# Minibinder designs against a Halobaculum DsrE/DsrF-like protein

The target is a DsrE/DsrF-like family protein from Halobaculum.

Target sequence: MRTVFHVSTVDQLSYVDAKVTNLLADDAVDVRAVVVVVDSPAVVDAAAEGDGRERVEAILAAGDGETAGDSGAETAFRVCSNALRGATATLTDLPARVEAASSGVGELTRLQGGGWAYIRP

Starting binder: GRLIIDVKAMSNSEIDRALKKFVKNNDKAWDALLKLMQYMARNPDLSAEERRELIEKFARDNGLDIEVQ

Here is the predicted structure of the unmutated complex.
């Protein structure tokens, strides 16, 4: 199963990492991929430094297999192009594995059309 | 105006920030900048010469008045 988290606010960024961890630890569901999609400049800026940056790094590490033994889940963190354009931070201010998407709504549409479960935390 | 990038004196973050300001209102160059900076972020071991060549190609491909030192 695959899940996308839609994060639009700094408050959501403050706890989405715990939601990702809890989802990947839930034996009742077999989640093999998690993507976080960000569509707000404020969230981009929060993700570049401090506690927000640490949470992004935790999300990206949650699928590395260290938490889930020899088999892990794929994790990704994507920020939309317009959110990056409006932010003070740049892509290189974010953790290196963070990706840009052409648009947040486009990315969510593509994922949901591909059968991804949608969660707005 | 003309932008000067010094790959030996500037970090990737400083280069990205300067390029972002320079192309902020240019939709095609903005999309190309995101691809350039993502590539550079994922390849931290690039030499200064390799970084220069990438930025020079970016500037040429997008018709931008950038000097890379």
């Amino acid at each position: 199963m695959r899940t996308v988290f839609h994060v639009s606010t700094v408050d959501q960024l403050s706890y989405v990492d715990a939601k990702v961890t809890n989802l990947l630890a839930d034996d009742a569901v077999d989640v093999r991929a998690v993507v976080v999609v960000v569509d707000s400049p404020a969230v981009v800026d929060a993700a570049a430094e401090g506690d927000g940056r640490e949470r992004v790094e935790a999300i990206l590490a949650a699928g590395d297999g260290e938490t889930a033994g020899d088999s892990g889940a794929e994790t990704a963190f994507r920020v939309c192009s317009n959110a990056l354009r409006g932010a003070t931070a740049t892509l290189t201010d974010l953790p290196a594995r963070v990706e840009a998407a052409s648009s947040g709504v486009g990315e969510l549409t593509r994922l949901q059309g591909g059968g991804w479960a949608y969660i707005r935390p | 105006g003309r932008l000067i990038i010094d790959v030996k004196a500037m970090s990737n973050s400083e280069i990205d920030r300067a390029l972002k300001k320079f192309v902020k209102n240019n939709d095609k160059a903005w999309d190309a900048l995101l691809k350039l900076m993502q590539y550079m972020a994922r390849n931290p071991d690039l030499s200064a010469e390799e970084r220069r060549e990438l930025i020079e190609k970016f500037a040429r491909d997008n018709g931008l008045d950038i000097e890379v030192q």

All structures and binding effects here are computed predictions, not measurements.

Design 1. The starting binder, the first baseline, receives N12L, S13Y, D16S and Q38R. In its first helix, N12 grazes target T92, S13 hydrogen-bonds to target D93, and D16 packs against and hydrogen-bonds to target T90 and T92. In its second helix, Q38 touches target L91 and bonds to the target's A100 backbone. Once this variant is adopted, the binder is predicted to bind more loosely. It has no reliable pose. Disturbing polar contacts on both helices may be the cause, but no single edit can be blamed.

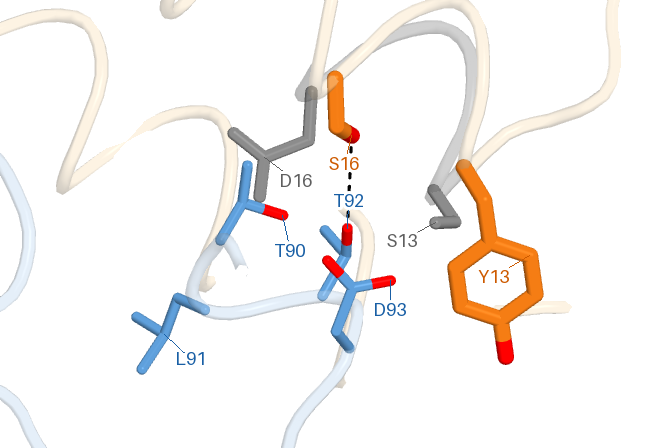
D16S and S13Y near target T90, T92 and D93, with old side chains gray, new ones orange and target residues blue. Dashes in these pictures mark polar contacts in a single prediction; a bond that most other predictions lack is treated as absent in the text.

Design 2. The edits are R17F, K20P, V23A and Q38W. R17 forms a salt bridge with target D93 and bonds to the target's T88 backbone. K20 bonds to the backbone of target L84, A87 and A89 and rests on target R85, which V23 brushes. Q38 lies against target L91. The complex is predicted to hold far less tightly than the baseline. Its arrangement is uncertain. Neither phenylalanine nor proline has a side chain that donates hydrogen bonds, and proline may also distort the first helix.

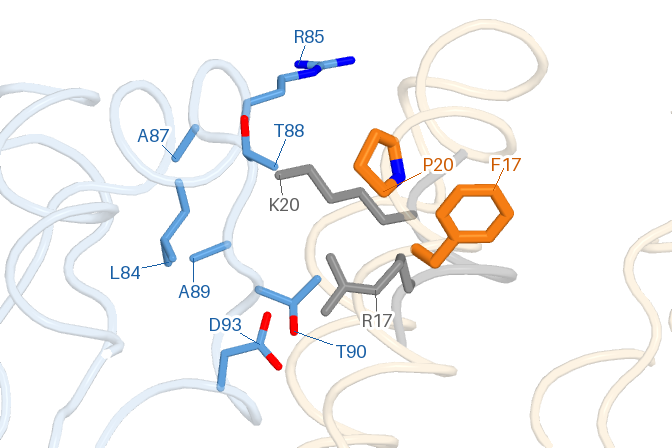
K20P and R17F, overlaid on the earlier pose, near target L84, A87, A89 and D93.

Design 3. R42W replaces the arginine that forms a salt bridge with target E99. Within the binder, this change leaves predicted affinity about the same, and the baseline stays. W42 only skims target A96. Elsewhere, binder L34 gains packing on target A100, while binder D16 loses its bond to the target's T92 backbone. The salt bridge seems dispensable, or these shifts offset one another.

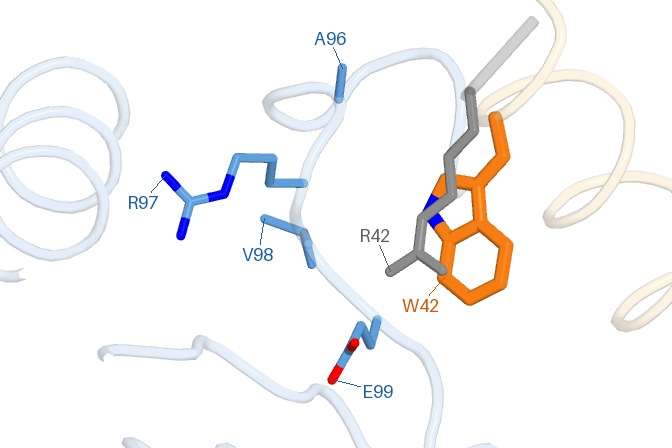
R42W beside target A96 and E99.

Design 4. This design combines R17H, D27Q, W30Q and Q38L. R17 and D27 form salt bridges with target D93 and R85, respectively. W30 hydrogen-bonds to target S81 and covers target L84 and R85, while Q38 contacts target L91 and A100. The predicted call is sharply reduced binding. No dependable pose emerges, plausibly because charge pairing and a broad aromatic surface disappear together.

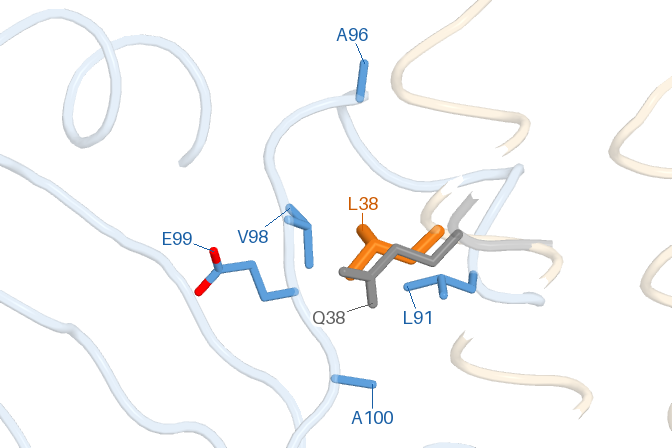
Q38L near target L91, V98 and A100.

Design 5. D16Y and Q38K alter the aspartate bonded to target T90 and T92 and the glutamine lying on target L91. The variant shows greatly reduced predicted binding. It cannot be placed on the target with confidence. Tyrosine may be too bulky for a spot where a short side chain meets the threonines, though the lysine could also contribute.

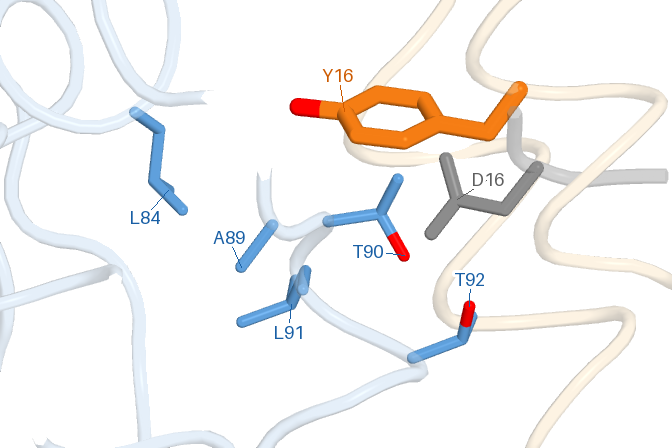
D16Y near target T90, L91 and T92.

Design 6. The edits are K20L, N25S, D27N and L34Q. K20 bonds to the target backbone at L84, A87 and A89. Loop residue N25 brushes target R85, D27 pairs with that arginine, and L34 rests on target S81. Following these edits, the binder is expected to bind far less tightly. The pose is unresolved. Losing both the lysine's hydrogen bonds and the aspartate's charge is a likely explanation.

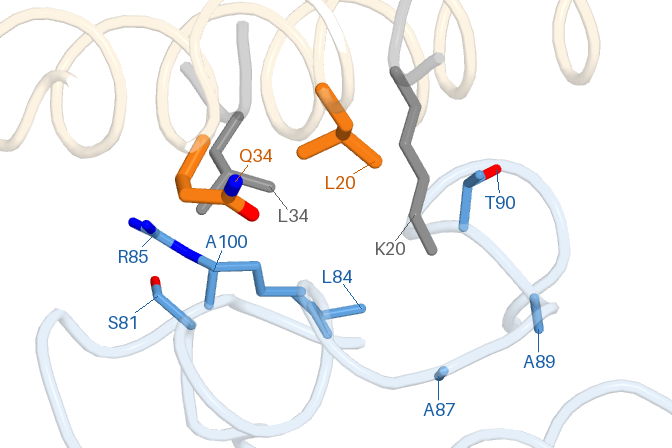
K20L and L34Q near target S81, L84, A87 and A89.

Design 7. D16N swaps the acid that contacts target T90 and T92 for its amide. Once it is adopted, the binder is predicted to bind more tightly, and this becomes the baseline. N16 packs on target T90 and hydrogen-bonds to target T92, though the bond to T90 is gone. On the binder's second helix, M37 gains packing on target T90 and L91, and A41 on target T92. Shedding a negative charge near target D93 while staying small and polar may let both helices settle closer.

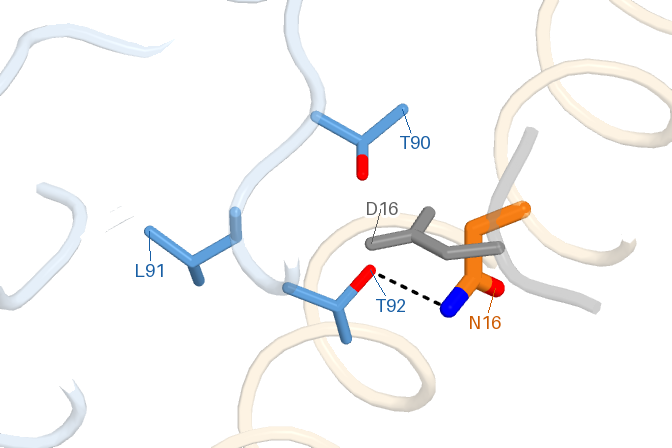
D16N beside target T90, L91 and T92.

Design 8. Q38K now comes alone, replacing a glutamine that packs on target L91. The complex is predicted to be less tightly bound than the baseline. K38 still packs on target L91, so the contacts do not explain the drop. A charge may be less welcome than an amide beside this nonpolar residue.

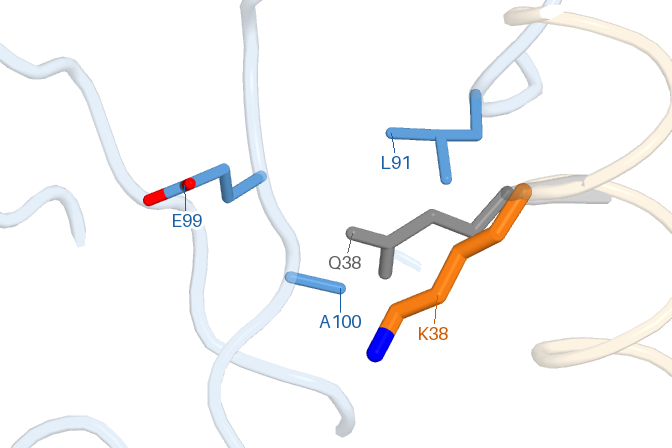
Q38K near target L91, E99 and A100.

Design 9. K20I replaces the lysine that lies on target R85 and bonds to the backbone of target L84, A87 and A89. This change greatly decreases the binder's predicted affinity. No credible pose remains. The lysine's amino group probably anchors the carbonyl oxygens where a target helix runs into a loop. Isoleucine cannot do this, nor can the proline and leucine tried earlier.

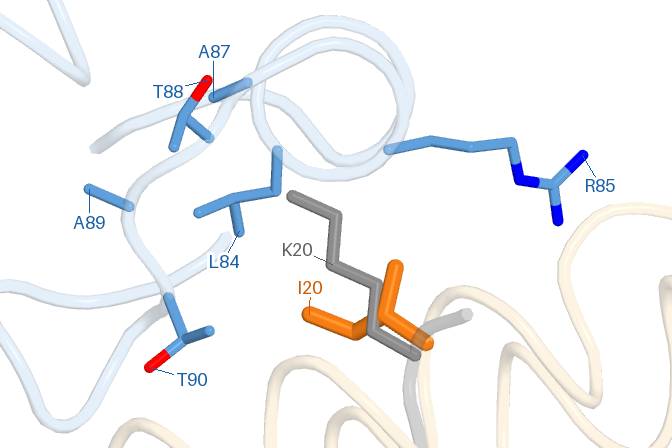
K20I near target L84, R85, A87 and A89.

Design 10. L34I and K35P change neighbours in the binder's second helix. L34 packs on target S81, while K35 has no lasting contact with the target. The prediction here is enhanced binding, and both edits enter the baseline. I34 still packs on target S81, and P35 makes no persistent contact, so the contacts leave the gain unexplained. Proline usually strains a helix, and a change in local shape is possible, but the two edits are not separated.

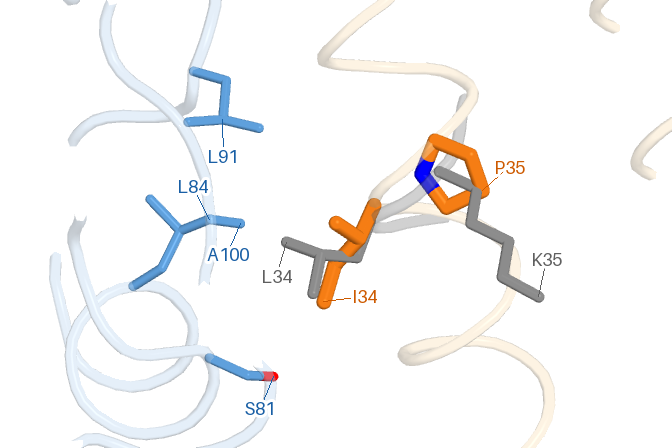
L34I and K35P near target S81, L84 and L91.

Design 11. W30D, M37F, A41N and R42Y run along the second helix. W30 contacts target S81, L84 and R85, M37 packs on target T90 and L91, and A41 on target T92. R42 now touches target A96 and bonds to its backbone. The variant shows much weaker predicted binding. Its placement is unreliable. Removing the large ring while enlarging positions 37 and 41 may spoil the fit of the whole helix.

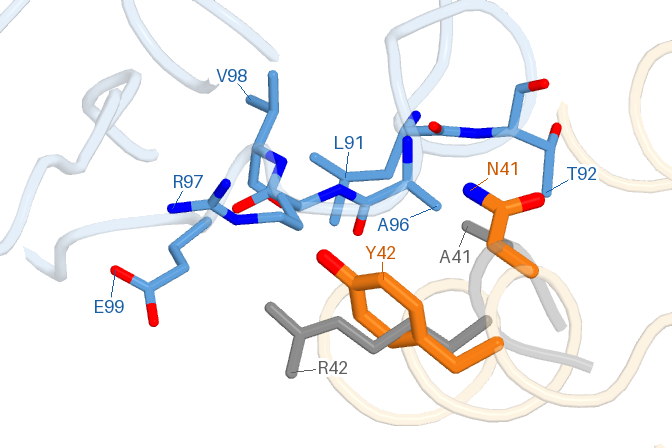
R42Y and A41N, overlaid on the earlier pose, near target T92, A96 and E99.

Design 12. A9K changes a binder loop residue with no regular contact with the target. Following this edit, the binder is expected to bind about as tightly as the baseline, which is kept. K9 also makes no sustained contact, so its charge probably has little to act on.

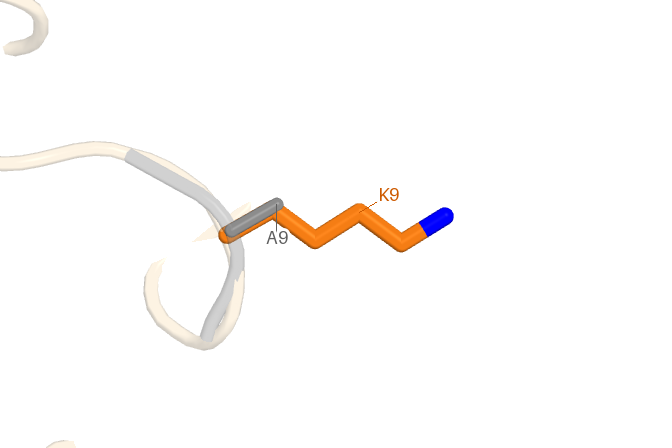
A9K, with no target residue near enough to draw.

Design 13. The edits are R17V, K24H, A41R and R42A. R17 pairs with target D93, and K24 bonds through its own backbone to target R85. A41 sits on target T92 and R42 on target A96. With this variant, the binder is predicted to bind much more loosely. It finds no trustworthy pose. Valine cannot form the salt bridge, and arginine may crowd the space that alanine occupies, though neither effect is isolated.

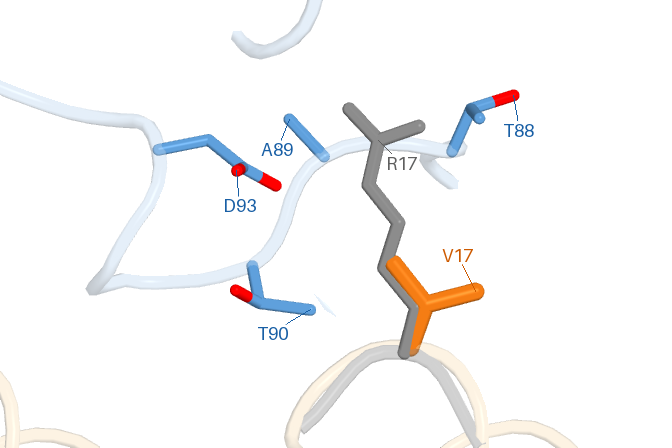
R17V, overlaid on the earlier pose, near target T88, T90 and D93.

Design 14. This design combines N12D, R17K, I55V and F58Y. N12 grazes target T92 and R17 pairs with target D93, while I55 and F58, in the binder's third helix, have no stable target contact. The complex is predicted to bind more tightly than the baseline, and all four edits carry forward. D12 packs on target T92, and K17 keeps the salt bridge while adding packing on target T90. The closer fit may help, although V55 and Y58, still without contacts, could act through the binder's fold.

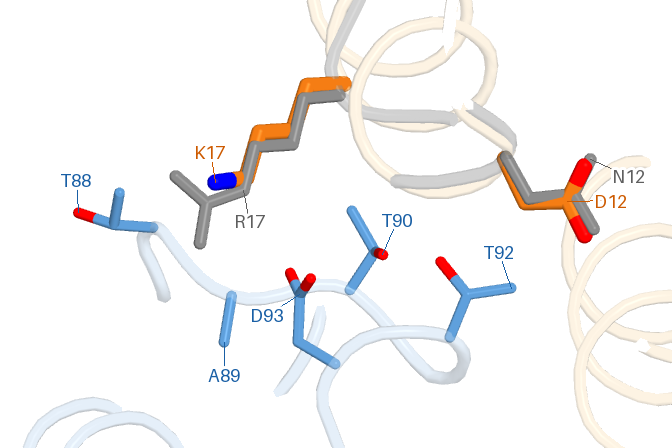
R17K and N12D near target T90, T92 and D93.

Design 15. D27E lengthens the acid that forms a salt bridge with target R85. The change decreases the binder's predicted affinity. E27 keeps the bridge, so no lost contact at this position accounts for the result. The longer, more flexible side chain may hold the arginine in a less favorable geometry.

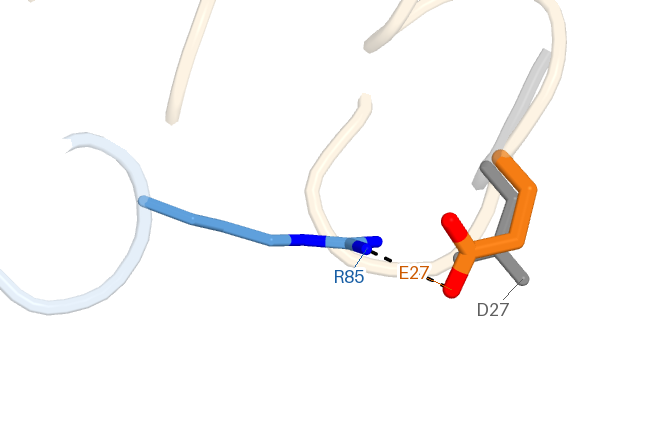
D27E beside target R85.

Design 16. W30V replaces the tryptophan that hydrogen-bonds to target S81 and packs on target L84 and R85. The predicted call is a steep reduction in binding. The binder has no well-defined pose. Valine offers neither the broad ring nor its NH donor, and the earlier glutamine and aspartate also lack the ring, suggesting that tryptophan is an anchor.

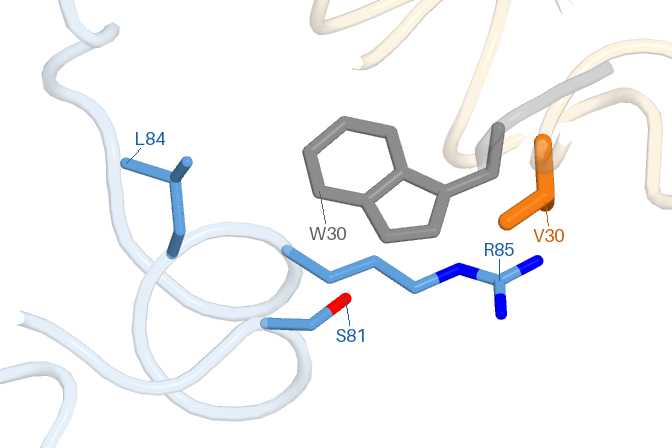
W30V, overlaid on the earlier pose, near target S81, L84 and R85.

Design 17. K17R, I34L and Y58F restore starting residues, alongside P35E. K17 contacts target T90 and D93, and I34 rests on target S81, while P35 and Y58 make no consistent target contact. The variant shows greatly reduced predicted binding. R17 and L34 keep the same contacts, and E35 and F58 gain none, but binder R42 loses its bond to the target's A96 backbone. That seems little for so large a drop, especially as R42W was tolerated, so subtler changes in binder shape may matter.

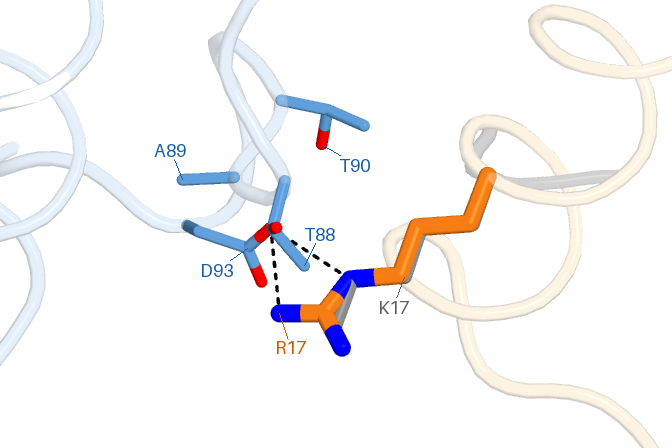
K17R near target T88, T90 and D93.

The best overall is design 14, carrying N12D, D16N, R17K, L34I, K35P, I55V and F58Y. It has a confidently modelled interface and is predicted to bind far better than the starting binder.

Final binder: GRLIIDVKAMSDSEINKALKKFVKNNDKAWDALIPLMQYMARNPDLSAEERRELVEKYARDNGLDIEVQ

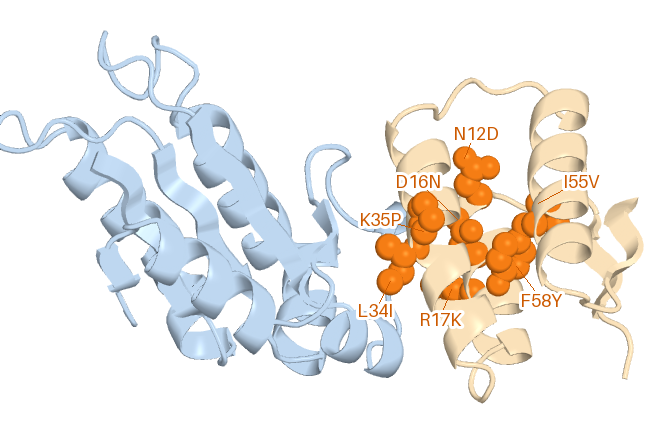
The final complex, with the target pale blue, the binder pale orange and side chains that differ from the start as orange spheres.

The predictions favor two binder helices laid against the target from S81 to E99. The clearest anchors are binder K20, donating hydrogen bonds to the backbone of target L84, A87 and A89, and binder W30, covering target L84 and R85 and bonding to S81. Target R85 prefers aspartate to glutamate at binder position 27. Around target T90, T92 and D93, the favored arrangement is a small neutral amide at binder position 16 and a positive charge at 17, supported by binder D12 and S13.

On the second helix, binder M37 and A41 supply close nonpolar packing, and glutamine suits position 38 better than lysine beside target L91. Binder I34 and P35 are favored as a pair, while positions 9 and 42 each tolerate the one substitution tried alone. Above all, the predictions argue against a nonpolar residue at binder position 20 or a small one at 30. Less certainly, since those edits came in groups, they discourage bulk at 16, 37 and 41 and loss of the charges at 17 and 27.